The target is ribosome-binding factor A from Dokdonella: MADFTRSDRVAVQLRKEIAVLVHQAVRDHALPSVSVSDVEVTKDLDVAKVFVTTLLSEQSTVAVKALNEMAFEFRRELSRTLKMRRVPEIRFYYDDSVDRGERIESLLRENPPKDD

The starting binder is a nanobody, numbered sequentially along its chain: QVQLQESGGGLVQPGGSLRLSCAASGFTSSSYIIGWFRQAPGKEREFVAASFFSGLITNYADSVKGRFTISTDNAKNTVYLQMNSLNSGDTAVYYCAAKKPLKGRILIPENYDYWGQGTQVTVSS

Predicted structure:
Amino acid sequence: MADFTRSDRVAVQLRKEIAVLVHQAVRDHALPSVSVSDVEVTKDLDVAKVFVTTLLSEQSTVAVKALNEMAFEFRRELSRTLKMRRVPEIRFYYDDSVDRGERIESLLRENPPKDD
Amino acid sequence: QVQLQESGGGLVQPGGSLRLSCAASGFTSSSYIIGWFRQAPGKEREFVAASFFSGLITNYADSVKGRFTISTDNAKNTVYLQMNSLNSGDTAVYYCAAKKPLKGRILIPENYDYWGQGTQVTVSS
Repeated sequence: MADFTRSDRVAVQLRKEIAVLVHQAVRDHALPSVSVSDVEVTKDLDVAKVFVTTLLSEQSTVAVKALNEMAFEFRRELSRTLKMRRVPEIRFYYDDSVDRGERIESLLRENPPKDD
Repeated sequence: QVQLQESGGGLVQPGGSLRLSCAASGFTSSSYIIGWFRQAPGKEREFVAASFFSGLITNYADSVKGRFTISTDNAKNTVYLQMNSLNSGDTAVYYCAAKKPLKGRILIPENYDYWGQGTQVTVSS
């Protein structure tokens, strides 16, 4: 209960700041147009999963790889600007909401039944 | 600390080719953007090309697009600038420089924290 609430609060705080940094990175490096759609923070607060969309789905691989290449710099900037005791590790993922909607049952890995 | 060393400059005839190398050392776990700039006598330093050190994203000035290609060898921490179809307008001292990803636009020399000493490229008949 309490751990869930903390991770949700951190996710809300990080989402705003990460969106700003992503916008800067897109502009500075002429990346494909990218938007932050969601941020999820793990219960142990070690990882922030940042889900992004691109204007064209074929741009997603390059965009996600570029953003992940900058993940250490994102974390460092967040540490400088936020007054958080510890900033989670930043990891970027493509948000394929249309495909995810069709595979919600296959996306049971958000609440995985069993992990081998 | 980051250190950059250019090599591969020289004298070449119009239409010829050269490959410049930028050897980088002193990197920590941070990613850097490697940019190439050039400065002809009496002119300001101008942007030529830039790449993520991984080679994933590349950008070129219009004046060199299609003739110059940037590439990387991560195992050797080296970035290359292949210059083809050279003309007299390409004569300049070429510098490589390193920029942290969130330190502003890639076209702006002032956003680059580390610079090599330069290598001369001369195109003459």

All structures and binding effects here are predictions from modelled interfaces, not measurements.

The first candidate is L56->V, in the binder's CDR2, and the predicted hold on the target is tighter. Leucine rests against target K65 and A66, and valine keeps both while adding V62 on the same helix. Binder F52 also picks up target L31. A compact hydrophobic side chain probably lets the loop sit more snugly, and this becomes the running best.

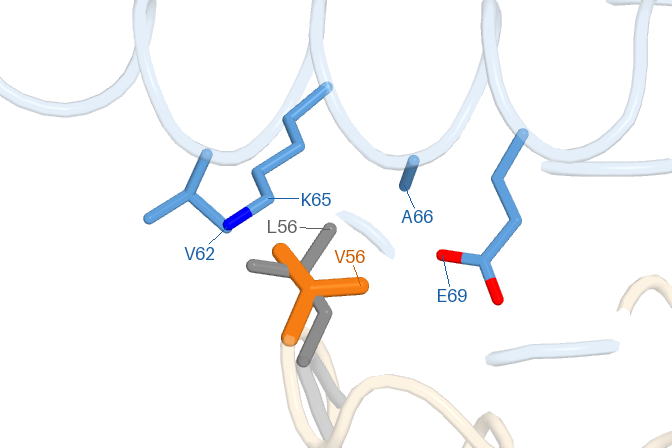
L56->V beside target V62, K65, A66 and E69, with the old side chain gray, the new one orange and target residues blue. The close-ups each come from a single predicted structure, whose polar contacts are dashed; some don't hold up in repeat predictions, and the text doesn't count them.

With V56->W, the modelled interface is less stable. Tryptophan still meets target V62 and K65 but loses A66, suggesting that the ring is too bulky to settle against the helix. Valine stays.

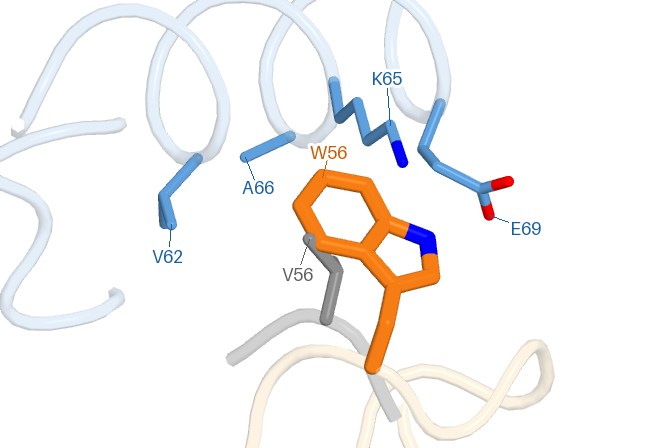
V56->W with target V62, K65, A66 and E69.

Swapped into the running best, S30->G/F52->L impairs predicted binding. Position 30, in CDR1, only grazes the target either way. In CDR2, F52 spans target H29, L31, A66, E69 and M70, whereas leucine retains just A66 and E69. That smaller footprint is the likelier cause, though neither mutation is tested alone, and both are dropped.

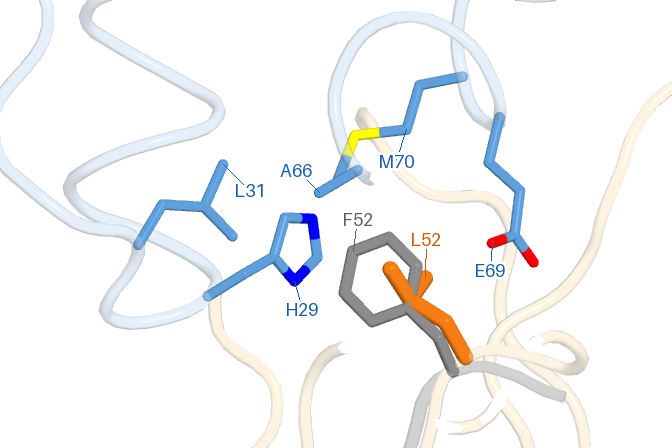
F52->L with target H29, L31, A66, E69 and M70.

V56->E seems to hurt in the model. Glutamate forms a salt bridge with target K65 but gives up V62 and A66, and binder F52 loses target L31. A surface ion pair is apparently poor payment for that hydrophobic contact, so valine remains.

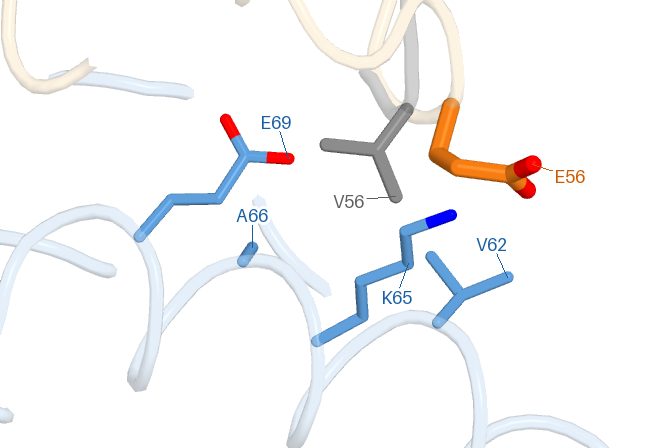
V56->E with target V62, K65, A66 and E69.

Next comes I33->S in CDR1, and the predicted hold is about the same. Isoleucine leans on target H29, which serine hardly reaches, and binder P101 loses its backbone hydrogen bond to that histidine. In possible compensation, binder L102 gains target Q24 and A25, and the binder's G104 backbone bonds to target D28. The running best keeps isoleucine.

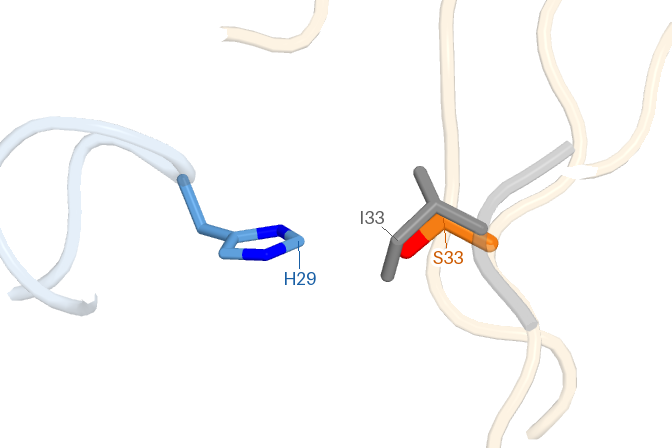
I33->S with target H29.

After L102->K/R105->D, both in CDR3, the interface is predicted to be far less stable. L102 had lain against target E73, F74 and E77, with a backbone hydrogen bond to Q24, and R105 against target D28. The variant cannot be placed reliably, so its contacts are unknown. Losing a hydrophobic anchor or bringing an acid near D28 could each be costly, and the pair is discarded.

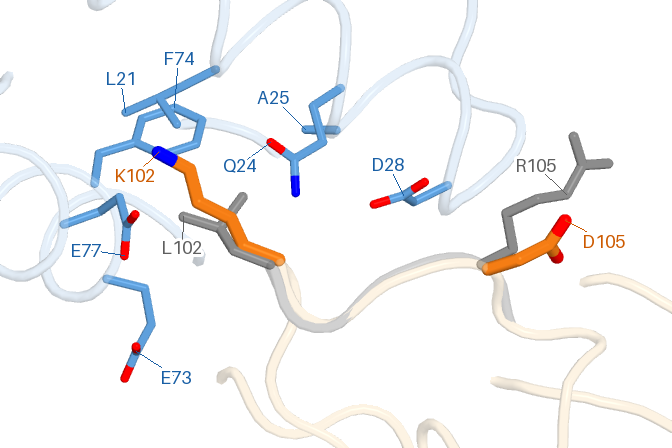
L102->K/R105->D laid onto the earlier design's pose, with target L21, Q24, A25, D28, E73, F74 and E77.

L102->P impairs computed binding. Proline still touches target E73, F74 and E77, but it has no backbone NH, and the bond to Q24 disappears, as does binder P101's bond to target H29. New links from binder K99, K103 and G104 to target H29, E77 and D28, respectively, evidently do not compensate. Leucine is retained.

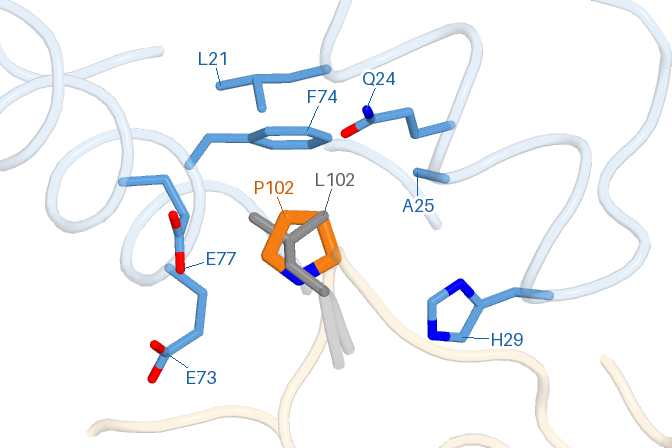
L102->P with target L21, Q24, A25, H29, E73, F74 and E77.

S30->N/P101->L seems to help the predicted binding. Asparagine brushes target E73 as well as the E69 that serine grazed. L101, in CDR3, keeps proline's backbone bond to target H29 and its contacts with M70 and E73, while binder F52 actually loses target L31, A66 and E69. These contacts do not explain the gain, and neither mutation can claim it alone. Both enter the running best.

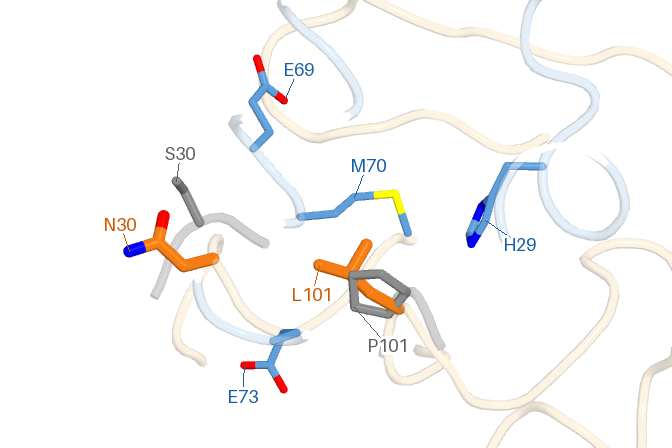
S30->N/P101->L with target H29, E69, M70 and E73.

With L101->R, the predicted hold is much looser. Arginine preserves the backbone bond to target H29 and the M70 contact, and adds salt bridges to E69 and E73 and a hydrogen bond to the E69 backbone. On paper that looks attractive. Perhaps burying a charge beside M70, where proline and leucine both fit, costs more than those bonds return. Leucine stays.

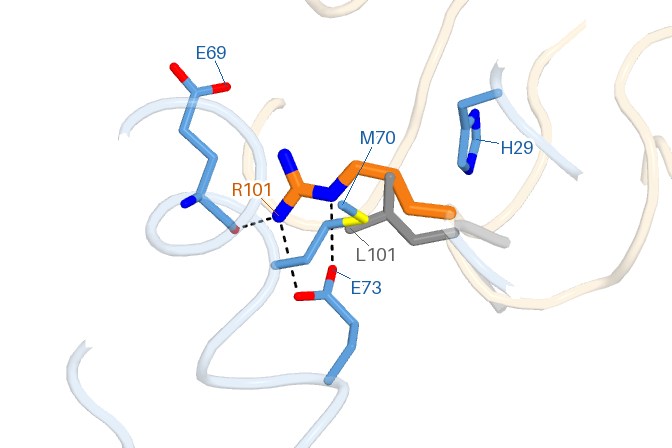
L101->R with target H29, E69, M70 and E73.

The modelled interface after S54->A, in CDR2, is far less stable. The serine hydrogen-bonds to target E69, whereas alanine makes no lasting contact, and binder V56 also slips off target V62. Since only a hydroxyl has been removed, that bond probably helps fix the loop against the helix. Serine is kept.

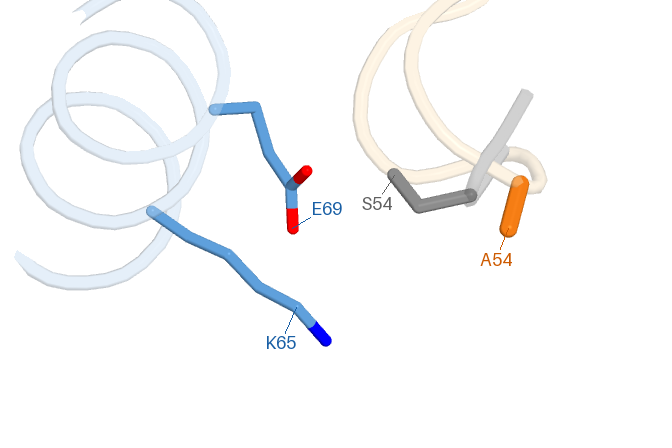
S54->A with target K65 and E69.

Introduced into CDR3, G104->Q severely impairs predicted binding. Glycine just skims target D28, and glutamine does little more with D28 and H29. Binder N59 and L101 lose their hydrogen bonds to target H29, and L101 leaves E73, although binder L102 gains a backbone bond to H29 and F52 regains target L31. The side chain appears to disturb its neighbours, and it is not adopted.

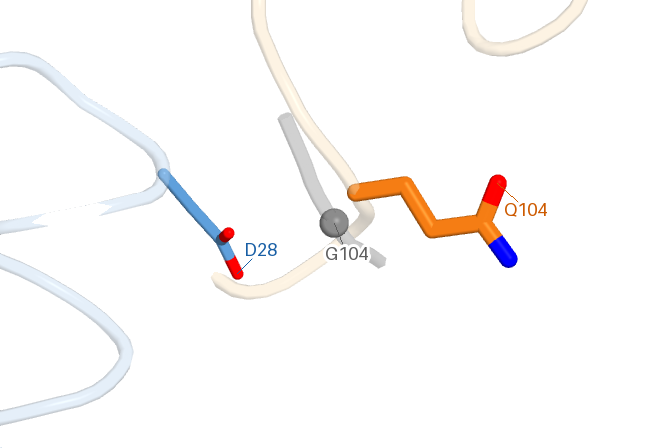
G104->Q with target D28.

G104->R seems to hurt badly in the model. It gains a backbone hydrogen bond to target D28, and binder K103 forms a salt bridge with target E77, but L101 again loses target E73. Glycine, which stays, may allow a backbone shape or a close approach that other residues cannot.

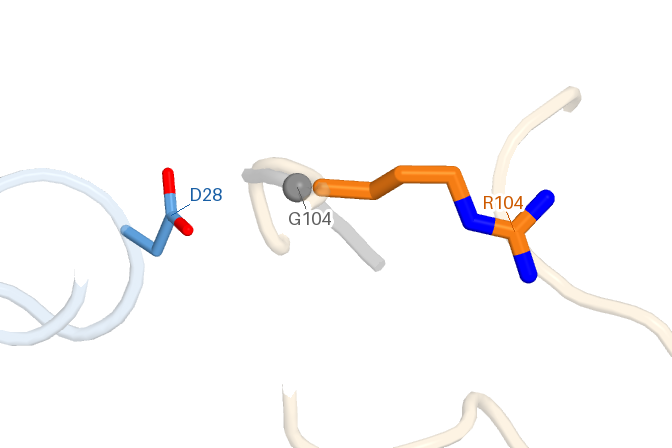
G104->R with target D28.

For G104->S/R105->G, the predicted hold is much looser. R105 had rested on target D28 and R27, despite sharing the latter's charge, and the variant has no dependable binding position to compare. Removing the arginine may matter, but so may any side chain at 104. Neither mutation is carried forward.

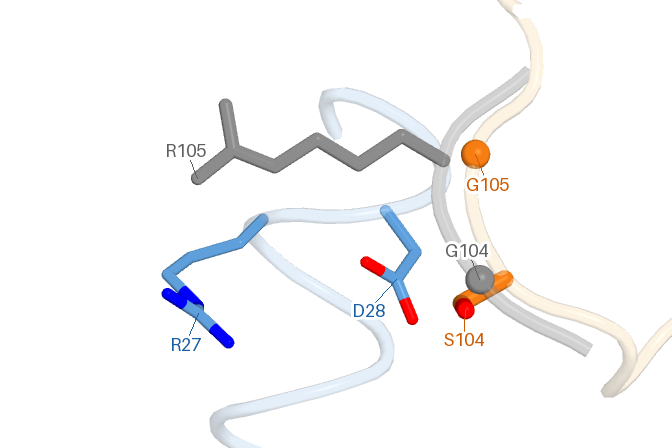
G104->S/R105->G with target R27 and D28.

L102->F leaves the computed interface less stable. Phenylalanine keeps target E73 and F74 and reaches L21 and M70, but gives up E77. With proline also doing worse, this site seems to favor leucine's shape over hydrophobicity alone, and leucine remains.

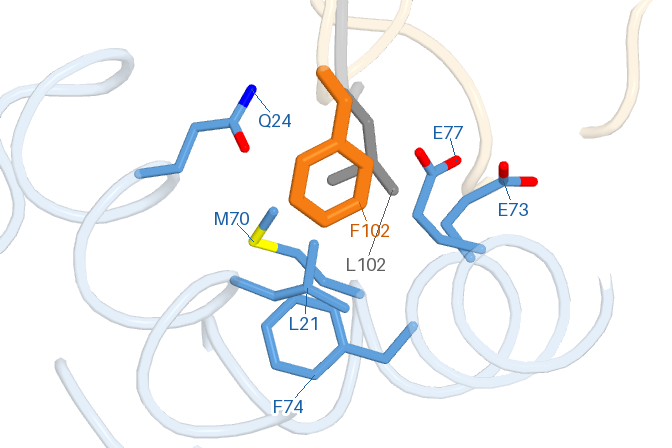
L102->F with target L21, Q24, M70, E73, F74 and E77.

Placed in the running best, I106->Y boosts predicted binding. Both versions of this CDR3 residue make a backbone-to-backbone hydrogen bond with target D28 and lie against H29. A flat ring may suit the histidine better, and binder R105 also loses its contact with the like-charged target R27. Tyrosine joins the running best.

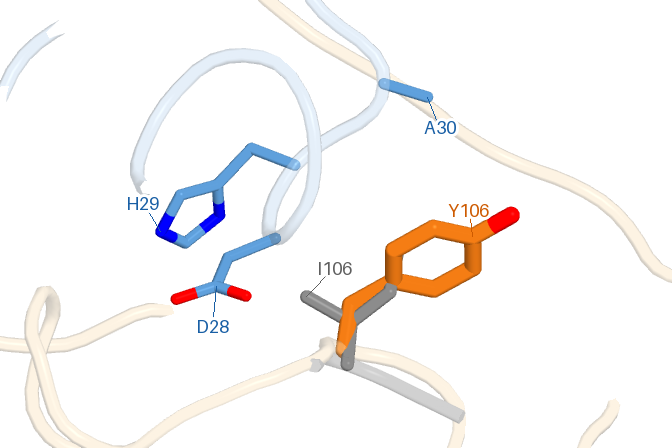
I106->Y with target D28, H29 and A30.

Y106->F seems to make little difference to modelled binding. The bond to target D28 and the contact with H29 both persist, which suggests that the ring matters more than its hydroxyl. With nothing gained, tyrosine stays.

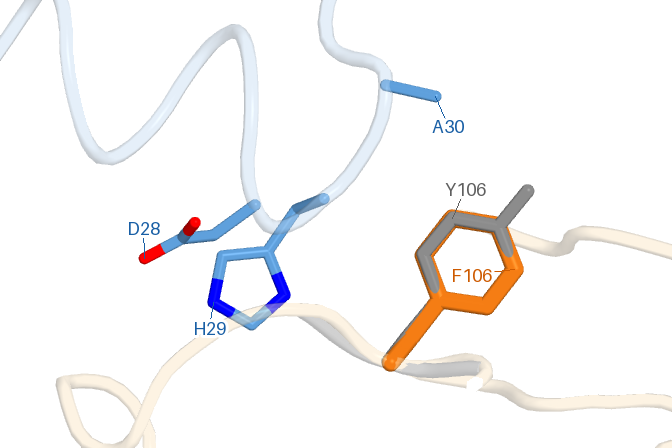
Y106->F with target D28, H29 and A30.

With G104->T, the predicted hold is much looser. Threonine only brushes target D28 and H29, but the binder shifts position. Its S31 loses a hydrogen bond to target E73, L101 leaves target M70, and L102 leaves target E77. Even a modest side chain seems hard to accommodate here, so glycine remains.

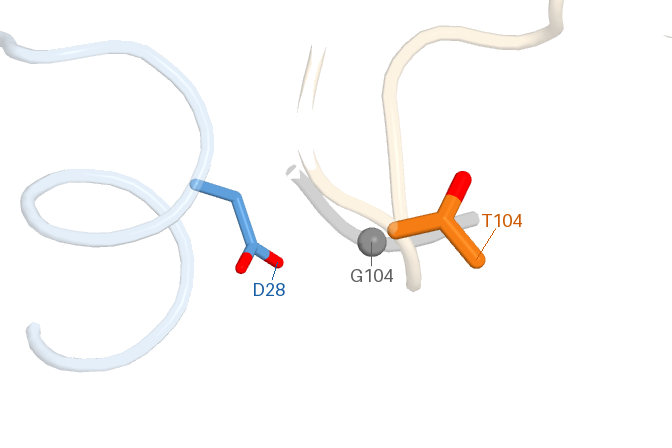
G104->T with target D28.

The modelled interface after Y106->W is less stable. Tryptophan keeps the contacts with target D28 and H29, while binder K99 gains a hydrogen bond to H29 and F52 touches target L31. However, binder N59 loses its bond to the H29 backbone. The larger ring may crowd this corner, and it is not kept.

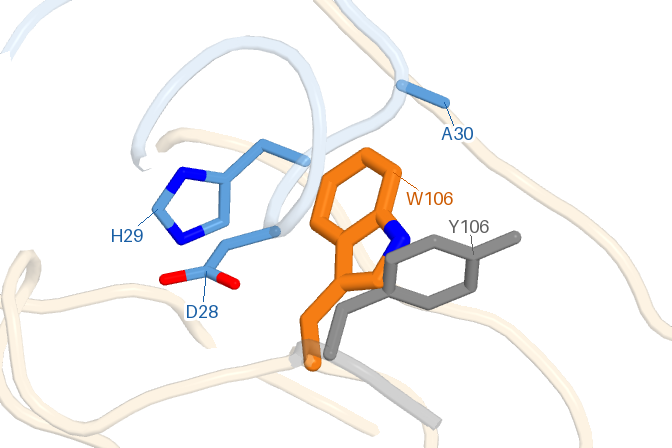
Y106->W with target D28, H29 and A30.

The best design overall carries S30->N/L56->V/P101->L/I106->Y and is predicted to bind far better than the start, with a confidently modelled interface: QVQLQESGGGLVQPGGSLRLSCAASGFTSNSYIIGWFRQAPGKEREFVAASFFSGVITNYADSVKGRFTISTDNAKNTVYLQMNSLNSGDTAVYYCAAKKLLKGRYLIPENYDYWGQGTQVTVSS

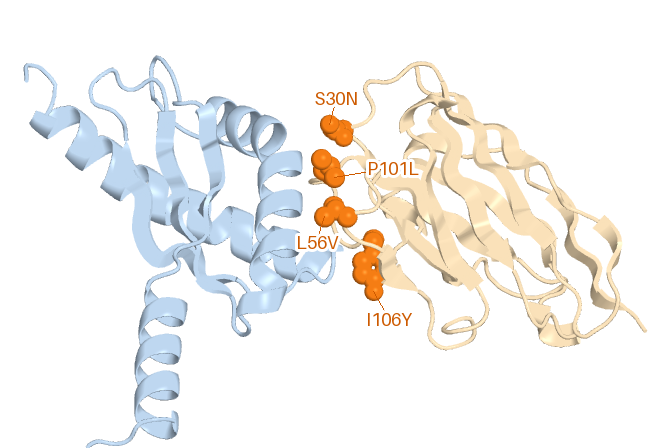
The final complex, with the target pale blue, the binder pale orange and side chains that differ from the start as orange spheres.

The predictions favor a binder that grips two neighbouring features of the target. At D28 and H29, it should offer backbone hydrogen bonds from positions 101 and 106, a bond from N59, and a single aromatic ring, tyrosine or phenylalanine, at 106. F52 is worth keeping between target H29 and M70, whereas I33 appears replaceable by serine.

Along the target helix from V62 to E77, the predictions favor valine at binder position 56, a serine hydroxyl at 54 for E69, a nonpolar residue at 101 against M70, and leucine at 102 against F74. Leucine at 101 is supported only together with N30. Position 104 is best left as glycine, and R105 is prudent to retain, though it was never changed alone. The things to avoid are tryptophan at 56 or 106, proline or phenylalanine at 102, and trading hydrophobic contact for salt bridges at 56 or 101, however inviting the helix's charges look.